Reading a minibinder's interface with an Oleiphilus protein

The target is a pyridoxamine 5'-phosphate oxidase N-terminal domain-containing protein from an unclassified Oleiphilus, and the sequence used may be a single domain of it.

Target sequence: MREEKLKKLEGDIESFLQERKTLNLSTITTEGLPFASYAPFAMDEKNFYVLLSDVARHGVYLANNPVASILVSADEDTSKQLFALERVNYAAKSELIEYQAEGWQKGIDCLVERFGDRITGLASHTDFKLYKLTPNEGRYVVGFGKAYAIKGEGFLGDSIEHLRDGHKKREEEAA

Starting binder, 63 residues: SDDDSDDDAELRRRVRRILRILQRLFPDVGSPEEWARMEAAVDSNPDFVDYFFTFRLLQAASQ

This is the structural model for those sequences.
Amino acid sequence: MREEKLKKLEGDIESFLQERKTLNLSTITTEGLPFASYAPFAMDEKNFYVLLSDVARHGVYLANNPVASILVSADEDTSKQLFALERVNYAAKSELIEYQAEGWQKGIDCLVERFGDRITGLASHTDFKLYKLTPNEGRYVVGFGKAYAIKGEGFLGDSIEHLRDGHKKREEEAA
Amino acid sequence: SDDDSDDDAELRRRVRRILRILQRLFPDVGSPEEWARMEAAVDSNPDFVDYFFTFRLLQAASQ
């Protein structure tokens, strides 16, 4: 991929993530099944931060099994009627950051910047736990034939590859 | 079972505590009727606590 195109693509991914306020979260139940939910998020250079209550299942599941799949997507109502909504998906690892441990204040500050000082109020109560979600693989889709694999840690990874050649027409198998 | 009943009662207490925290932090958002409906919904499904505060955060951020 040409350097100029890569820099534009990286900027597009960053701008898309900055525009969205919630992520869709897929966690693993105690039975090993997927569980879908969503949460407001903030970001630093390579991590998502979410503040989850102790009583909601998605926080319980992250604490029990610290892996997640994340989807951030455009709204269906505000997109042109395109068959491929702009979106990015990540596989991620989760870390519960204990109150006032190293990194806790950074994550809270990120959330305050997006959502305001009420976050500080929530975070002062033990009922709300801070989770850092670190992407380790991703896929960004911006339109037909514009799908990209993101390899490595963080929102942009270490490399990004265009997935043009993965599309095949269906063929009848010869007997 | 009695164990499930004790856990449910404790969960409801934690949920109501969280709702009071949210009411204090978002006093200018939502009508009394909306808060009553939300309390009832959370009693049946505590996941609504996070759904509710997500909605209120998004409302406040759009101001």

The site includes a target stretch from S53 to H58, strand residues Y38 and P40, and a region from F115 to F128. The binder meets it mainly with its first and third helices. All structures and outcomes here come from a predictive model, and none has been tested in the laboratory. Each mutant is made from the best design so far, called the template, and compared with it.

1. Is the R14F, L57F mutant predicted to be a better binder than the template? No, a far poorer one. In the template, binder R14 hydrogen-bonds to the backbone of target D54 and rests against V55, while binder L57 sits among target P40, F115 and I119. Two bulky rings may be hard to accommodate, but the mutant cannot be placed reliably, and neither change can be singled out.

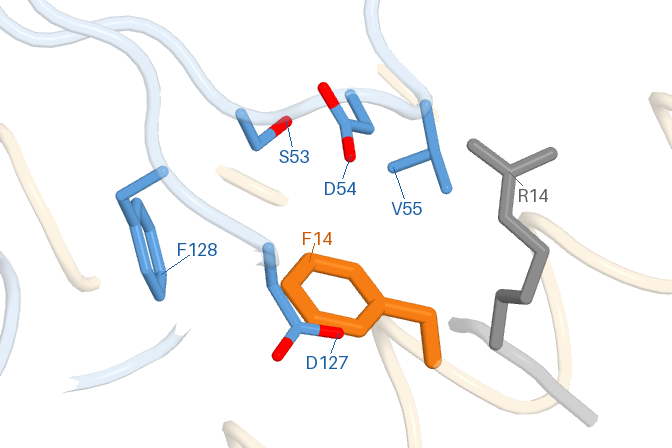
R14F, laid onto the template's pose near target D54, V55 and D127, with the old side chain gray, the new one orange and target residues blue. Throughout, dashed lines are the polar contacts of just the one model drawn; the description keeps to bonds found in a majority of the models.

2. How does the L11R, D47E mutant fare in the prediction? It fares worse. In the first helix, R11 trades leucine's nonpolar contact with target V55 for a hydrogen bond to its backbone. In the third, the longer E47 keeps the salt bridge to target R57 but drops the bond to that residue's backbone. Binder R14 also loses its hydrogen bond, and binder V49 leaves target V55.

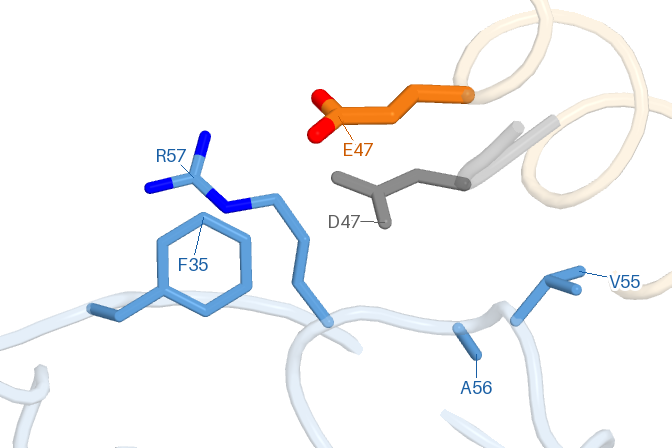
D47E with target F35, V55, A56 and R57.

3. Does L22I with D47E weaken predicted binding? Yes, it does. Binder L22, in the first helix, only grazes target L122 and F128, whereas I22 settles against F128. E47 again keeps its salt bridge and misses the backbone of target R57. The repetition suggests that aspartate's shorter reach suits this spot, though the partner change may contribute.

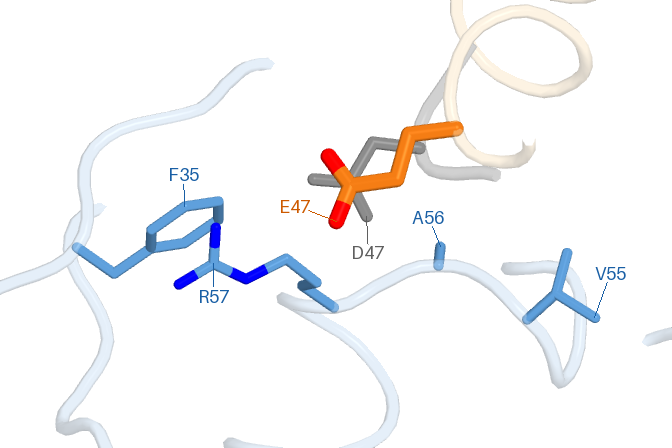
D47E beside target R57, with F35, V55 and A56.

4. Is L11R with T54I bad news for modelled binding? Yes, it's bad news. Binder L11 lies against target V55, and binder T54, in the third helix, against target Y38 and P40. Neither replacement holds a consistent contact. A charged arginine seems a poor partner for valine, but the cost cannot be divided between the changes.

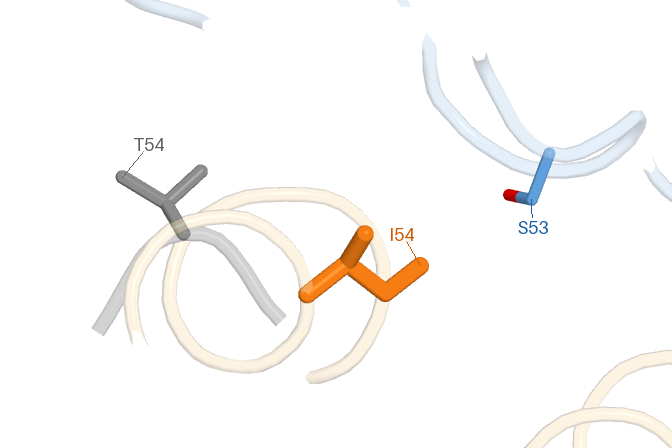
T54I near target S53, with the old binder laid onto the new pose.

5. Does P46K raise, lower or preserve predicted affinity? It lowers it. Binder P46, at the start of the third helix, leans on target V55, and lysine finds no lasting partner. Binder V49 also leaves V55, and binder F53 leaves target F128, though binder L22 reaches it. Proline's rigid ring probably both covers the valine and sets the start of the helix.

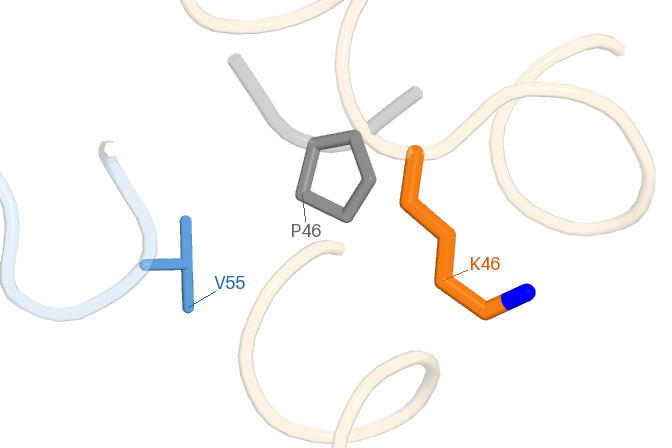
P46K beside target V55.

6. Would R14K with P27G tighten or loosen the modelled grip? Tighten it, and this mutant becomes the template. Binder K14 still lies against target V55, though without arginine's hydrogen bond to the D54 backbone. Binder position 27, in a loop, has no regular contact as either proline or glycine. The contacts don't explain the gain, and neither change can claim it alone.

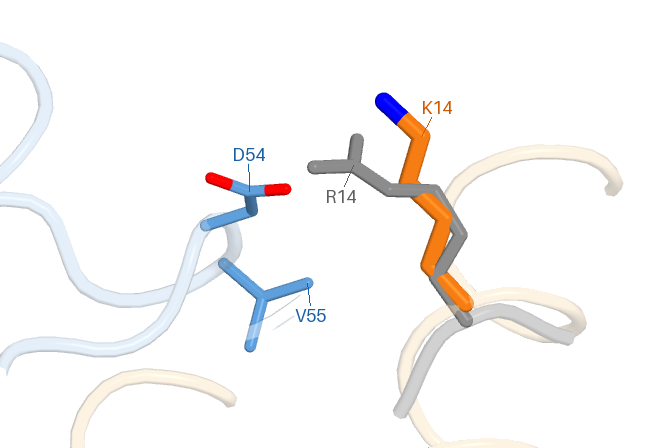
R14K with target D54 and V55.

7. Is the D50F, T54I mutant expected to be the better binder? No, it's the poorer one. Binder D50, in the third helix, hydrogen-bonds to target H58 and to both the side chain and backbone of target S53. F50 touches target L52, A56 and H58, but its side chain cannot make those bonds. I54 keeps threonine's contacts with target Y38 and P40 this time, which points suspicion toward position 50.

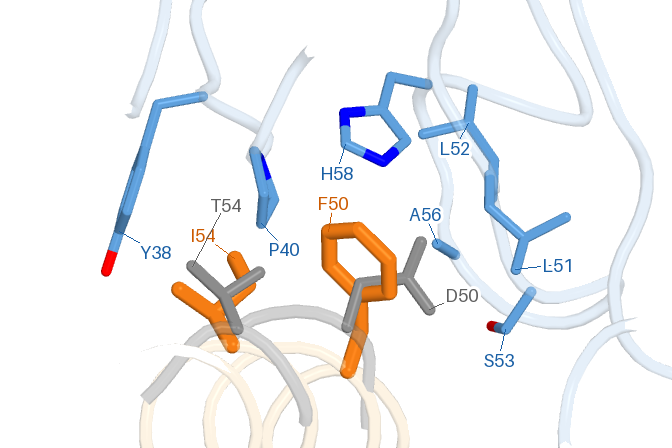
D50F and T54I with target Y38, P40, S53 and H58.

8. How does L22Y with D50K fare against the target? Far worse, by prediction. Binder Y22 presses on target L122 and F128, but K50 keeps only a contact with target A56. Binder D47 also loses its salt bridge and backbone bond to target R57. A positive charge near that arginine is plausibly unwelcome, although the larger tyrosine may share the blame.

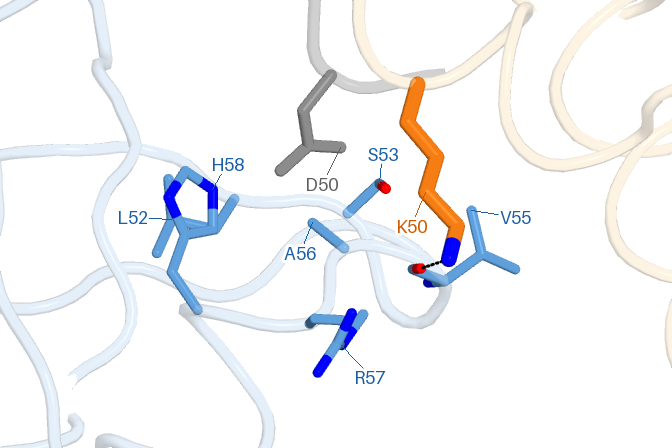
D50K with target S53, A56, R57 and H58.

9. Does D50F alone weaken computed binding? Yes, it does. The ring reaches target A39, P40, L52, A56 and H58, yet aspartate's hydrogen bonds are gone, and binder P46 and V49 come away from target V55. With the change isolated, we can infer that broader nonpolar contact does not replace well-placed polar bonds here.

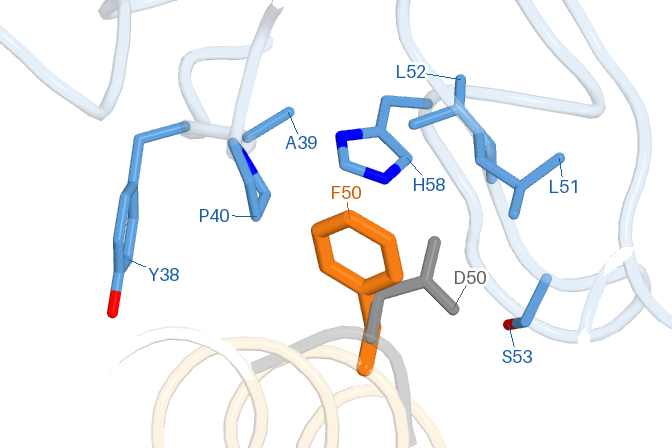
D50F among target A39, P40, L52, S53 and H58.

10. Is L25P bad news for predicted binding? Yes, very bad, and no dependable complex emerges. Binder L25, late in the first helix, covers target G121 and L122 while its backbone hydrogen-bonds to target R118. Proline has less reach and lacks the amide hydrogen a helix relies on, so it may disturb both the contact and the helix.

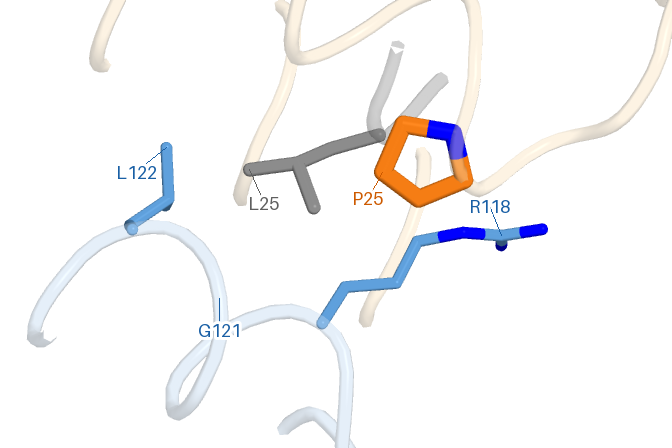
L25P, laid onto the template's pose near target R118, G121 and L122.

11. Does F26H raise, lower or preserve modelled affinity? It lowers it sharply. In the template, binder F26 closes the first helix against target R118 and L122, while the mutant's position on the target is uncertain. Histidine keeps a ring, but a smaller, polar one, which suggests that this spot needs phenylalanine's nonpolar surface.

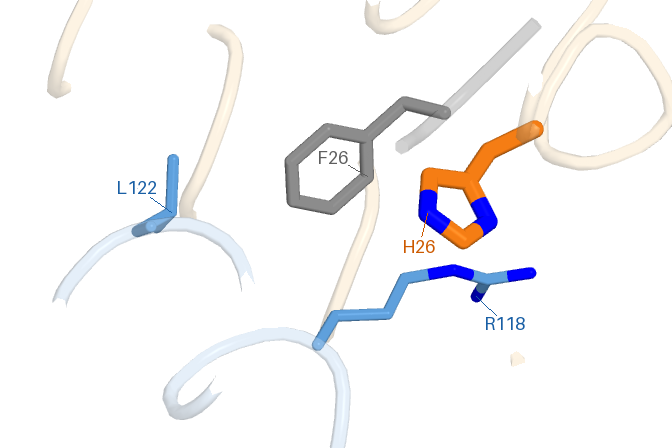
F26H, laid onto the template's pose beside target R118 and L122.

12. Would L22N tighten or loosen the predicted hold? Loosen it greatly, leaving no trustworthy binding arrangement. Binder L22 only brushes target L122 and F128, so lost contact hardly explains the size of the effect. The leucine may support the binder's own hydrophobic core, where a polar asparagine would be costly.

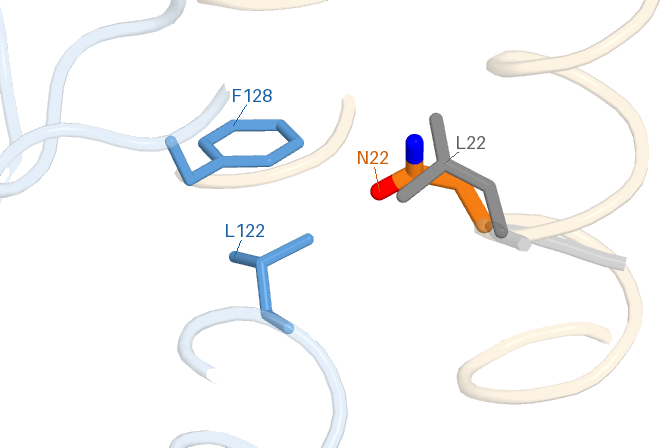
L22N near target L122 and F128.

13. Is the L22F, D28A mutant a better binder in the model? No, a much poorer one. Binder F22 makes fuller contact with target L122 and F128, but binder F53 loses F128, perhaps crowded out. In the loop, alanine removes the salt bridge from binder D28 to target R118. Either change could be responsible.

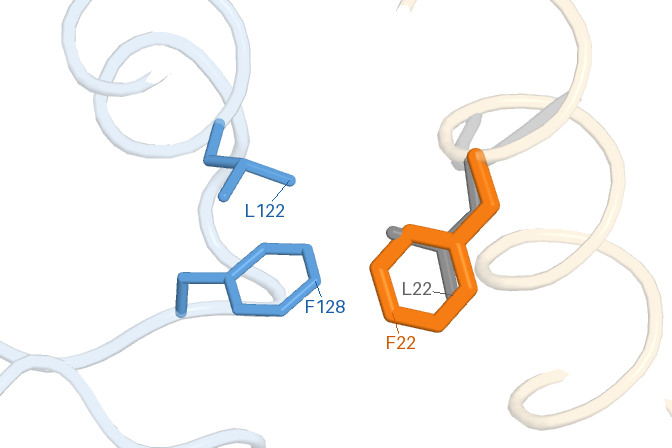
L22F with target L122 and F128.

14. How does the R56L mutant fare in the prediction? It fares better, and it becomes the template, joining R14K and P27G. Binder position 56, in the third helix, has no persistent target contact before or after, so the contacts offer no explanation. Leucine might stabilize the binder's fold, or removing a positive charge might help, but both are conjecture.

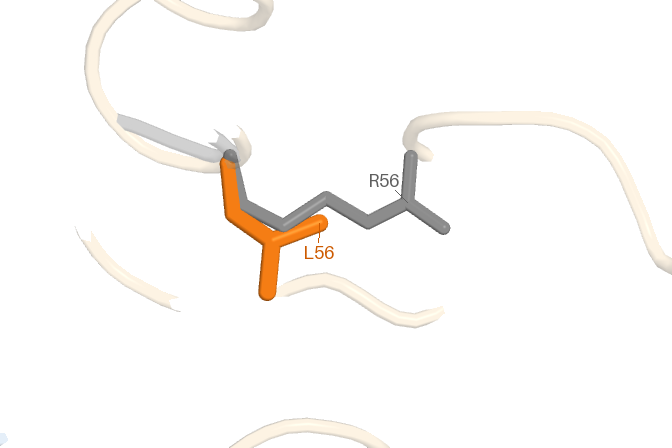
R56L, with no target residue close enough to be drawn.

15. Does N45V weaken expected binding? Yes, severely. Binder N45, in the loop just before the third helix, only skims target R57, and valine makes no sustained contact. Its neighbors suffer: binder P46 leaves target V55, and binder D47 loses its backbone bond and close fit to target R57. Asparagine often caps a helix, so valine may unsettle this one's first turn.

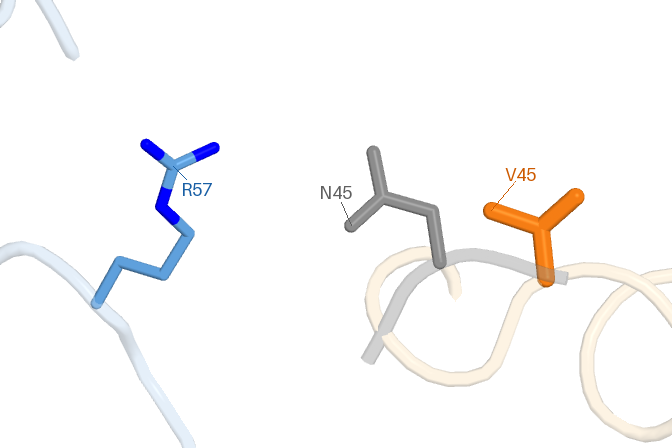
N45V near target R57.

16. Is V15A with D47E bad news in the model? Yes, it's bad news. Binder V15, in the first helix, sits against target V55, which the smaller alanine scarcely reaches. E47 now loses both the salt bridge and the backbone bond to target R57. Binder K14 and P46 leave V55, and binder D50 loses the backbone of target S53. This side of the interface seems to slacken, through either change or both.

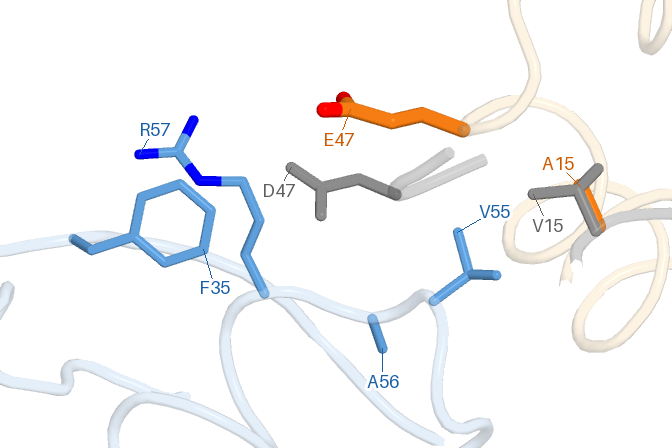
D47E and V15A with target V55, A56 and R57.

17. Does D50F, made on the template carrying R56L, raise, lower or preserve predicted affinity? It lowers it, by a wide margin. Binder F50 touches only target A56, and the hydrogen bonds to target S53 and H58 vanish. Farther away, binder R24 loses its bond to target H125. The ring's contacts vary between mutants, but the missing bonds of aspartate are a constant, making them the likely cause.

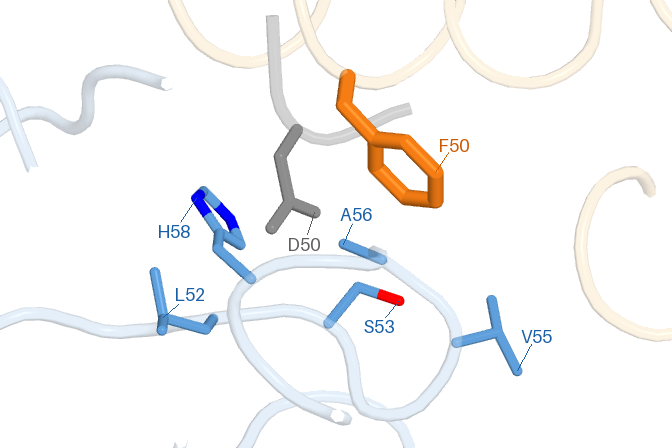
D50F with target L52, S53, A56 and H58.

18. Would L57V tighten or loosen the computed grip? Loosen it. Binder V57 meets the same target residues as leucine: P40, F115 and I119. Elsewhere, some contacts form, but binder I18 leaves target F128, binder P46 leaves target V55, and binder D47 loses its bond to the backbone of target R57. Valine is shorter and less suited to a helix, so it may shift the binder as it seeks the same patch.

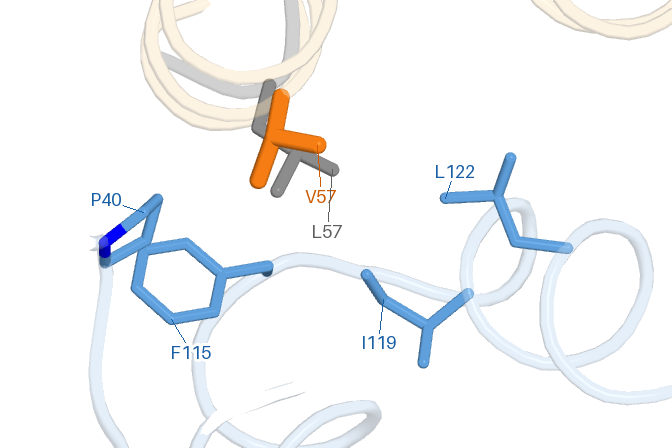
L57V among target P40, F115, I119 and L122.

The best design overall is the mutant from trial 14, carrying R14K, P27G and R56L. It is predicted to bind far better than the starting design, and its interface is modelled with confidence.

Final binder: SDDDSDDDAELRRKVRRILRILQRLFGDVGSPEEWARMEAAVDSNPDFVDYFFTFLLLQAASQ

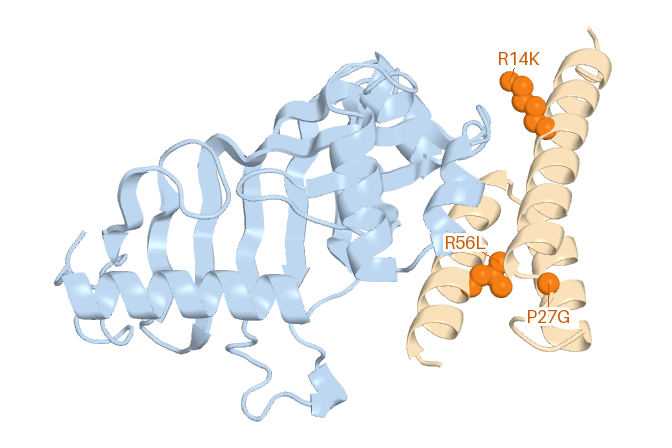
The whole final complex, with the target pale blue, the binder pale orange and the side chains that differ from the start as orange spheres.

The predictions favor a binder with short polar side chains facing the target's S53 to H58 stretch. Binder D50 has the clearest support, bonding to target S53 and H58. Binder D47 pairs with target R57, and every mutant with glutamate there fares worse, though always alongside another change. Binder N45 and P46 appear to position this end of the helix.

Around these bonds, the predictions favor well-fitted nonpolar surfaces. Binder L11, V15, P46 and V49, along with K14, surround target V55. Binder L25 and F26 cover the target helix around R118 and L122, and binder L57 meets target P40, F115 and I119. Binder I18 and F53, never varied, rest on target F128, and binder T54 lies against target Y38 and P40. Binder R17 and D28 add salt bridges to target D127 and R118, though their separate worth is untested.

The predictions argue against a ring or positive charge at binder position 50, valine at 45 or 57, lysine at 46, proline at 25 and polar replacements at 22 or 26. Leucine remains the preferred residue at 22, even though others touch the target more. They favor keeping K14 and G27 together with L56, although G27 and L56 make no steady contribution to the contacts, so a design here should not be judged by how much of the target it touches.